# Mutating a nanobody against a phenylpropionate dioxygenase subunit

The target was the small subunit of phenylpropionate dioxygenase from leotiomyceta, or possibly one domain of it.

Target sequence: MAQATSDHELIRNCIARYCIGIDLRDWNTFSNAFLDNVKTWVGNLQTQHALTTQLIELTGDKTAQVTTYGKAIHFGVGKDEGKCVTAWGIYQDKLVKGIFNGQEDWRIAERKVTNQAPFSGDLSLIQI

Starting nanobody, numbered sequentially like the target: QVQLVESGGGLVQPGGSLRLSCAASGSSLINALVGWYRQAPGEQRESVASMLNPDNIKYADSVKGRFTISRDNAKNTVALQMNSLKPEDTAVYYCHALYYILLGFAHYWGQGTQVTVSS

Structure prediction before any mutation:
């Protein structure tokens, strides 16, 4: 009972580290979301990855699947201040449990991103 | 891994027509921002046409009224119908698709197809 509740909170926090890491450009926090190194995007847009609907399913002693809906809002800076563009995503994650930094925790081993809807907002921010 | 493969380029006389096609594999083009770009020797690559959906289509001023972008979701293709071709349309034409992925917006490009308009 208590262990199952603890796993759900650790998994939720793992997925949050992705969003917080990339939105704040905190690459240590970002890297602690993933099992393996992930290349980061370092563009000049400010971002907010807003997670919504989420289903966490434990699939074994040390494995989980998570489906998360997310809005990735991108804000223009400088000459583009005031413009924004939003991507509408579904993240399907496979997570694994292990010992990380001396603590039992979870990491994203695999993520599939589906673009659920057309982009909203000012497409000039993302067009070449 | 998305791959884009263009076809339909070639040599055509002024006033003629060509239809370019781009086949995508590895992911569906639905909900992607798709388009065509071109690059003539010594020039920068320029947007020719882009399409998010039927209500969000953009053309370069130089091709407006002559070129038509379209998409076939069942075949996972995007096409560019080019009519009333002029010598200044001579360029390598590139298919483009823009997706949102793990690390943000990702741009995918085809290898290009040559269009030459000359007598």
């Amino acid at each position: 009972m208590a262990q199952a509740t603890s796993d759900h909170e650790l998994i939720r926090n793992c997925i949050a580290r992705y969003c917080i890491g990339i939105d704040l450009r905190d690459w240590n926090t970002f890297s602690n979301a993933f099992l393996d190194n992930v290349k980061t995007w370092v563009g000049n847009l400010q971002t907010q990855h807003a997670l919504t609907t989420q289903l966490i399913e434990l699939t074994g002693d040390k494995t989980a699947q998570v489906t998360t809906y997310g809005k990735a809002i991108h804000f223009g800076v400088g000459k583009d201040e005031g413009k924004c563009v939003t991507a509408w995503g579904i993240y399907q994650d496979k997570l694994v449990k292990g010992i990380f930094n001396g603590q039992e925790d979870w990491r994203i081993a695999e993520r599939k991103v589906t673009n659920q809807a057309p982009f909203s907002g000012d497409l000039s921010l993302i067009q070449i | 891994q998305v791959q884009l493969v263009e076809s339909g380029g070639g040599l055509v006389q002024p006033g003629g027509s060509l239809r370019l096609s781009c086949a995508a594999s590895g992911s569906s083009l639905i909900n992607a921002l798709v388009g065509w770009y071109r690059q003539a020797p010594g020039e920068q690559r320029e947007s020719v046409a882009s399409m998010l959906n039927p209500d969000n289509i953009k053309y370069a001023d130089s091709v407006k009224g002559r070129f038509t972008i379209s998409r076939d979701n069942a075949k996972n293709t995007v096409a560019l119908q080019m009519n009333s071709l002029k010598p200044e349309d001579t360029a390598v034409y590139y298919c483009h698709a823009l997706y949102y992925i793990l690390l943000g917006f990702a741009h995918y490009w085809g290898q290009g197809t040559q269009v030459t308009v000359s007598s």

All structures were computer models, and all binding effects were predicted from them rather than measured.

## 1. L103W

So, L103W versus the starting nanobody: the mutant was predicted to bind tighter, and became the current lead. In CDR3, leucine had touched target F30, V38, K39 and T40. Tryptophan kept only K39, while binder Y100 gained target W41. These contacts did not readily explain the improvement.

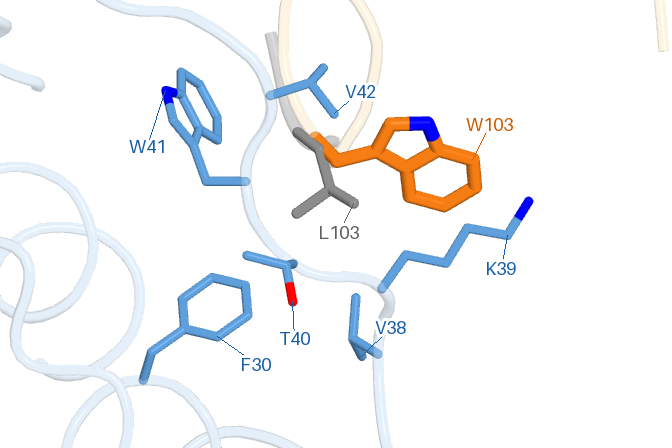
L103W beside target F30, K39 and T40, with the old side chain gray, the new one orange and target residues blue. The close-ups each come from a single predicted structure, whose polar contacts are dashed; the discussion ignores those that don't recur across predictions.

## 2. I101F

I101F was probably indistinguishable from the current lead in predicted binding, and was not kept. The aromatic ring rested against target V113, which this CDR3 isoleucine had only grazed, but binder H107 lost its hydrogen bond to the target I126 backbone. The changes may have offset each other.

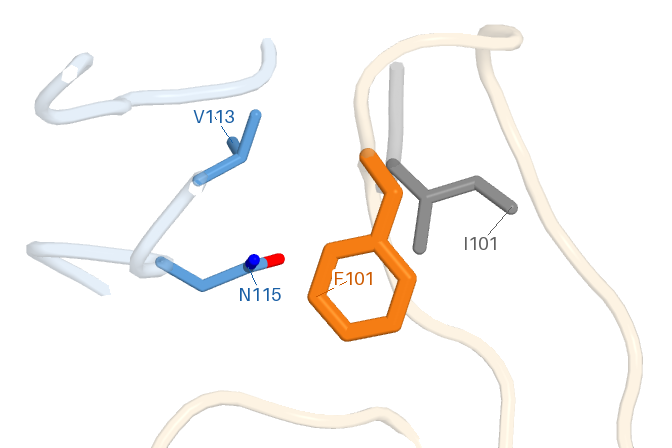
I101F with target V113 and N115.

## 3. L33E

The predicted effect of L33E on binding was strongly negative. This CDR1 leucine had lain against target F119 and Q127, and the mutant could not be placed reliably. A carboxylate beside the phenylalanine would probably lose water without finding a compensating partner.

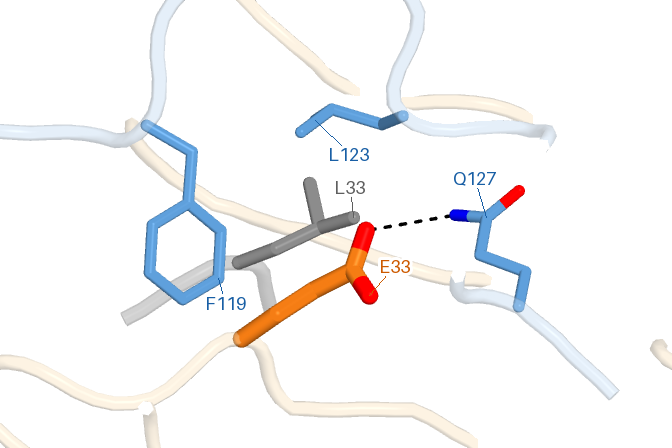
L33E with target F119, L123 and Q127.

## 4. H107T

With H107T, modelled binding was diminished. Threonine preserved this CDR3 position's contact with target I128 but not its hydrogen bond to the I126 backbone. Binder Y100 also lost target W41, and new contacts from binder L33 and Y37 apparently did not compensate. Since I101F had shed the same hydrogen bond without a net penalty, that loss was an incomplete explanation.

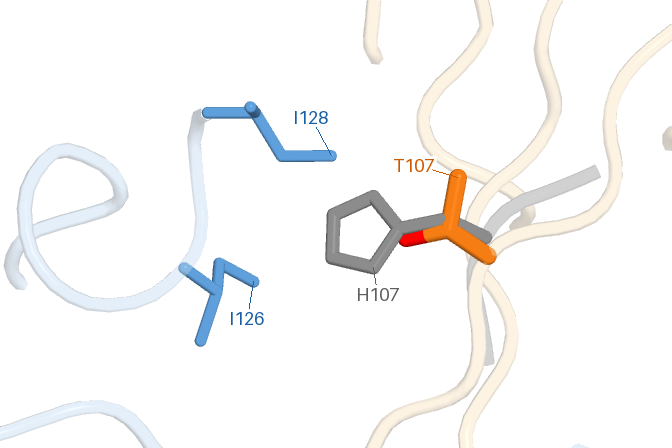
H107T with target I126 and I128.

## 5. N56R and I101D

Against the current lead, N56R with I101D was predicted to bind tighter, and both mutations were carried forward. In CDR2, asparagine had scarcely reached target L123; the longer arginine lay against it and hydrogen-bonded to the G121 backbone. Binder D101 only brushed target Y18 and V113. Elsewhere, binder W103 gained target F30, while Y100 and L102 lost some aromatic neighbours. Arginine's reach was a plausible benefit, but neither mutation was tested alone.

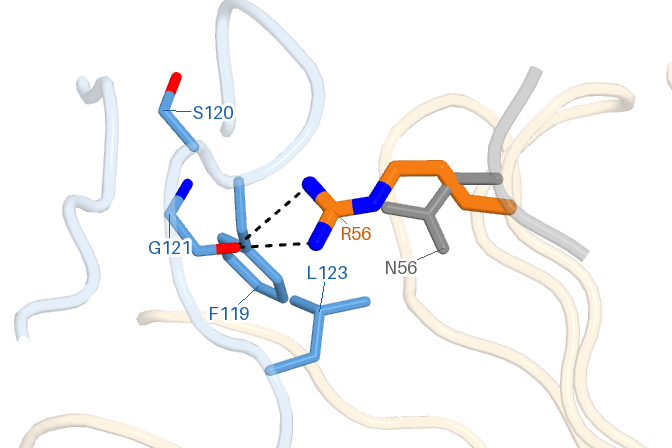
N56R with target G121 and L123.

## 6. G104W and F105Q

The G104W and F105Q mutant was probably far looser than the current lead, and its model gave no trustworthy placement. Binder F105 had occupied a largely hydrophobic patch of target H74, V85, A87, F119 and I126, while G104 had skimmed W41. Losing the ring, crowding the CDR3 loop with tryptophan, or both could have been responsible.

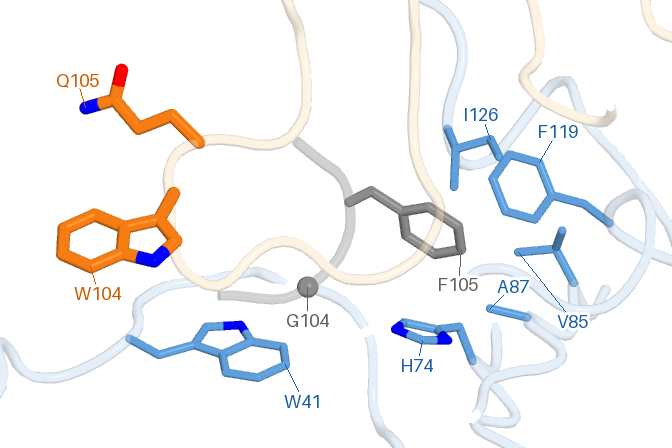
G104W and F105Q, overlaid on the earlier design's pose, with target W41, H74, F119 and I126.

## 7. L102Q and W103L

The predicted effect of L102Q with W103L was positive, making this mutant the current lead. Glutamine retained the backbone hydrogen bond to target Y18 and the R111 contact, but lost V113. The restored leucine kept target K39, gave up F30 and V38, and formed a backbone-to-backbone hydrogen bond with V42. Tryptophan had improved on leucine earlier, so the preference at binder position 103 may have depended on its neighbours, or glutamine may have supplied the gain.

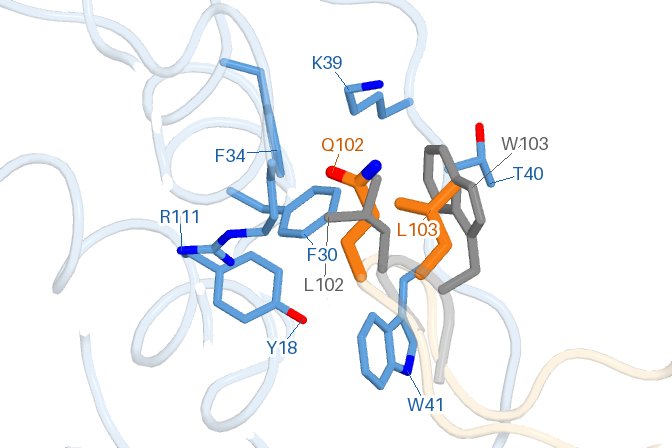
L102Q and W103L with target Y18, K39 and R111.

## 8. L98I and F105K

With L98I and F105K, predicted binding was greatly diminished. Isoleucine extended this CDR3 position's contacts from target I126 to F119 and Q127. Lysine, however, left the phenylalanine's patch and merely grazed target W41, and the hydrogen bonds to target G121 and V42 disappeared. A charge replacing a well-enclosed ring was the likelier cause, though it was not isolated.

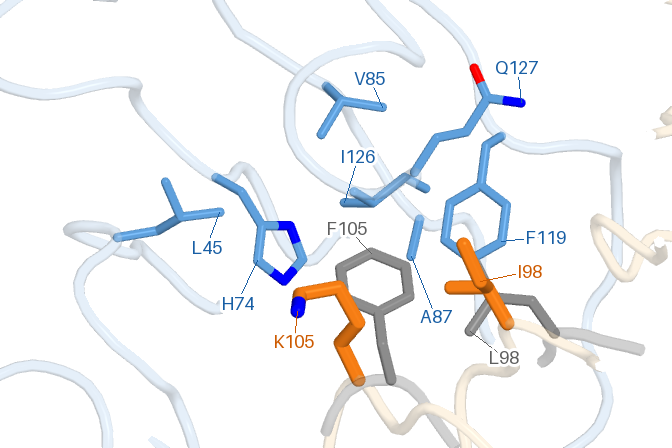
L98I and F105K with target H74, F119, I126 and Q127.

## 9. S50K and L103V

So, S50K with L103V versus the current lead: the mutant was expected to bind more weakly. In CDR2, lysine kept serine's hydrogen bond to target Q127 and also leaned against that residue. Valine retained the backbone bond to target V42 but exchanged K39 for T40. With so much preserved, the contacts left the decline unexplained.

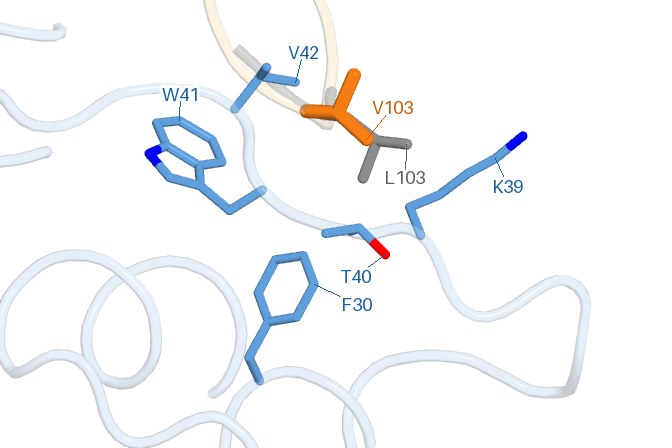
L103V with target K39, T40 and V42.

## 10. L98W and D101L

L98W with D101L was flagged as probably much looser than the current lead. Tryptophan still touched target I126 and added a hydrogen bond to its backbone, while L101 remained marginal near V113. Binder L103 gained target V38 and T40 but lost its backbone bond to V42. The bulky indole may have displaced CDR3, although removing the aspartate could also have mattered.

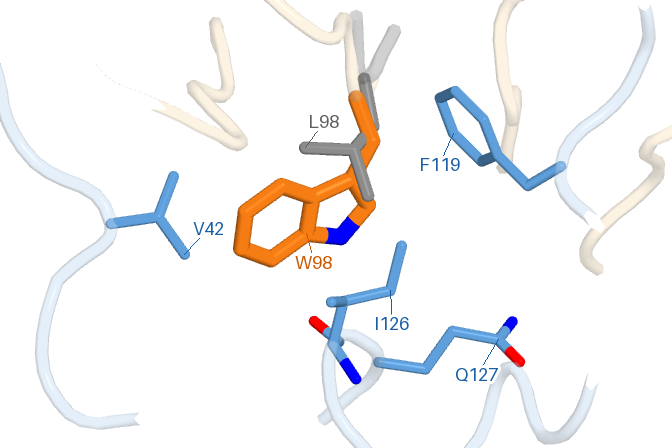
L98W with target F119, I126 and Q127.

## 11. L98F and Y100E

The computed effect of L98F with Y100E was strongly negative. Binder F98 added target F119 to its I126 contact. Glutamate kept tyrosine's hydrogen bonds to target H49 and N115 and added Y18 and Y91, but abandoned the packing against A72, H74 and A87. Binder L103 and F105 lost contacts too. Extra hydrogen bonds may not have repaid the cost of burying a charge and removing a ring.

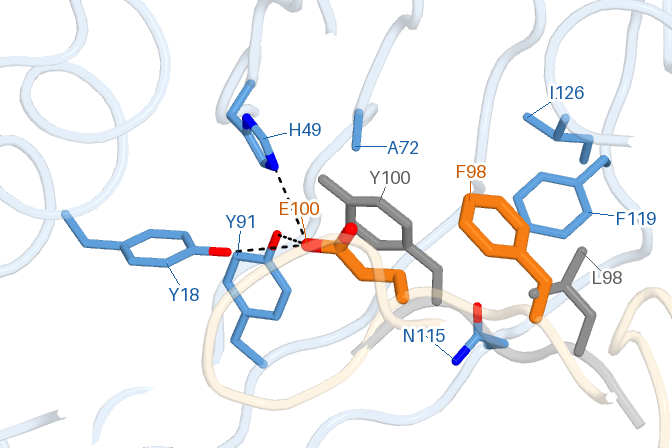
L98F and Y100E with target Y18, H49, Y91 and F119.

## 12. Y100L

With Y100L alone, modelled binding was greatly diminished. Leucine kept target A87 and the backbone bond to N115 and gained V113, but lost A72, H74 and the hydrogen bond to H49. Together with the glutamate mutant, this suggested that the site favored tyrosine's combination of a flat ring and a polar tip.

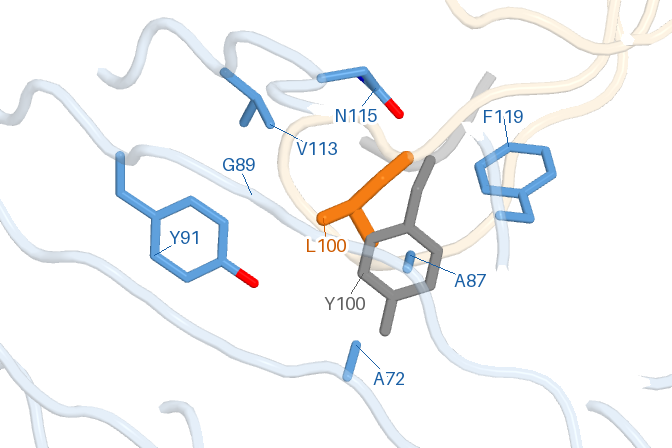
Y100L with target A72, A87, V113 and N115.

## 13. N31S and N53F

Compared with the current lead, N31S with N53F was predicted to bind more weakly. In CDR1, the shorter serine kept target N115 but lost the hydrogen bond to the Q116 backbone and the contacts with A117 and P118. In CDR2, phenylalanine settled against target P118, which asparagine had hardly reached. That gain, and others at binder Y100, perhaps failed to replace N31's broader hold.

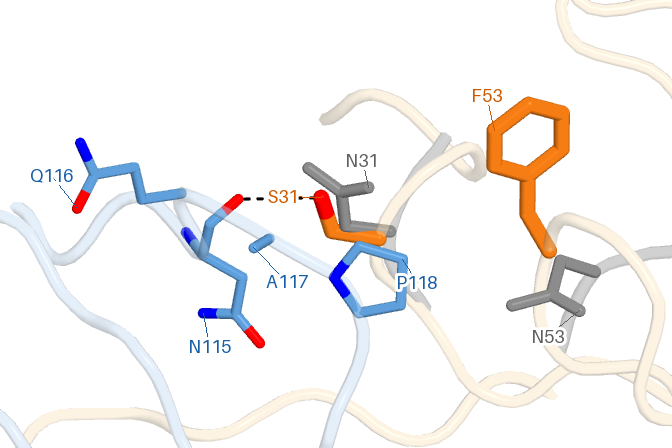
N31S and N53F with target N115, Q116, A117 and P118.

## 14. L52Y and F105R

L52Y with F105R was probably far looser than the current lead, with no dependable modelled arrangement. Binder L52, in CDR2, had nestled against target P118, F119 and L123, where tyrosine might have been too large. Arginine again put a charge in place of binder F105. Either mutation could have disrupted packing around target F119.

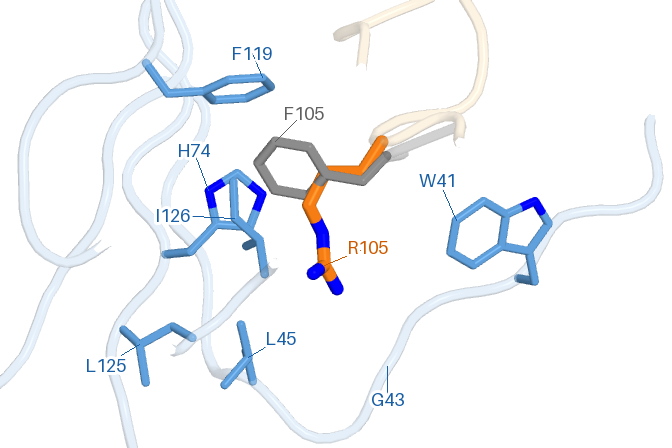
F105R with target H74, F119 and I126.

## 15. D101R and G104V

The predicted effect of D101R with G104V was strongly negative. Arginine made no lasting target contact, where aspartate had made only faint ones. Valine pressed against target W41, but neighbouring binder L103 lost K39 and its backbone bond to V42. The loop may have needed glycine's small size or flexibility, though the charge reversal remained another candidate.

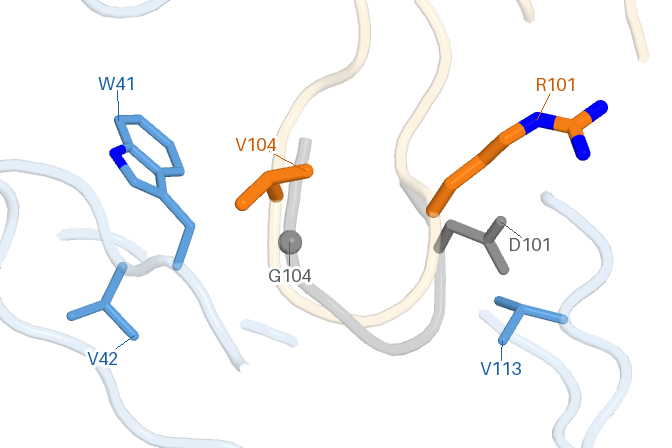
D101R and G104V with target W41, V42 and V113.

## 16. R56L and L98G

With R56L and L98G, predicted binding was greatly diminished. Leucine lost arginine's hydrogen bond to target G121 and its L123 contact. Glycine, lacking a side chain, gave up target I126 and only skimmed F119. Both mutations removed contacts, so the cost could not be assigned to either.

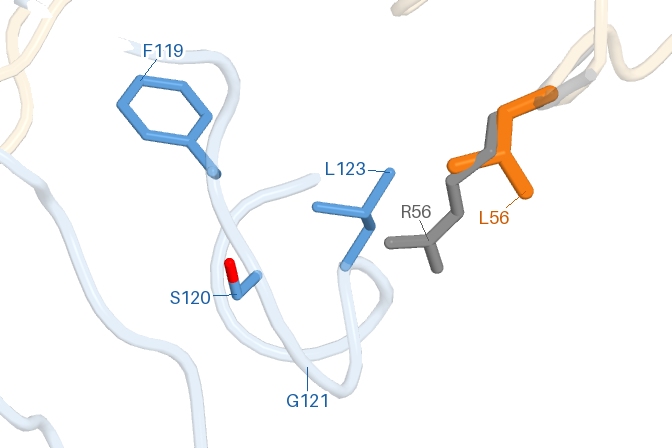
R56L and L98G with target F119, G121 and L123.

## The resulting design

The best design was mutant 7, carrying N56R, I101D and L102Q, with position 103 back at leucine. Its modelled interface was confident, and its predicted binding was far better than the starting nanobody's.

Final sequence: QVQLVESGGGLVQPGGSLRLSCAASGSSLINALVGWYRQAPGEQRESVASMLNPDRIKYADSVKGRFTISRDNAKNTVALQMNSLKPEDTAVYYCHALYYDQLGFAHYWGQGTQVTVSS

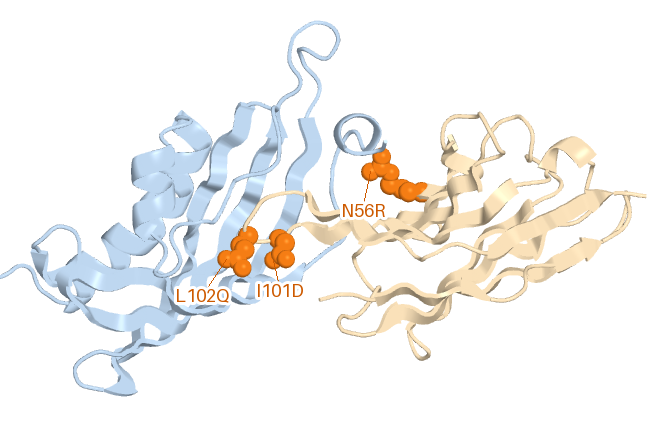
The final complex, with the target pale blue, the binder pale orange and side chains that differ from the start as orange spheres.

## What the predictions favor

The predictions favored hydrophobic packing around target F119 and I126, supplied by binder L33, L52, L98 and F105, alongside a tyrosine at 100 that lay against target A72, H74 and A87 and hydrogen-bonded to H49. Around these, they favored polar binder side chains with suitable reach: N31 to the target N115 and Q116 backbone, S50 to Q127, and R56 to the G121 backbone. In the rest of CDR3, they favored D101, Q102 and L103, the latter two bonding through their backbones to target Y18 and V42, followed by glycine at 104 and histidine at 107 against target I128.

The clearest changes to avoid, each tested alone, were glutamate at binder 33, leucine at 100 and, less severely, threonine at 107. Paired mutations also argued, less directly, against polar or charged residues at 105, added bulk at 104, and replacing leucine at 98. Extra contacts alone did not ensure better predicted binding.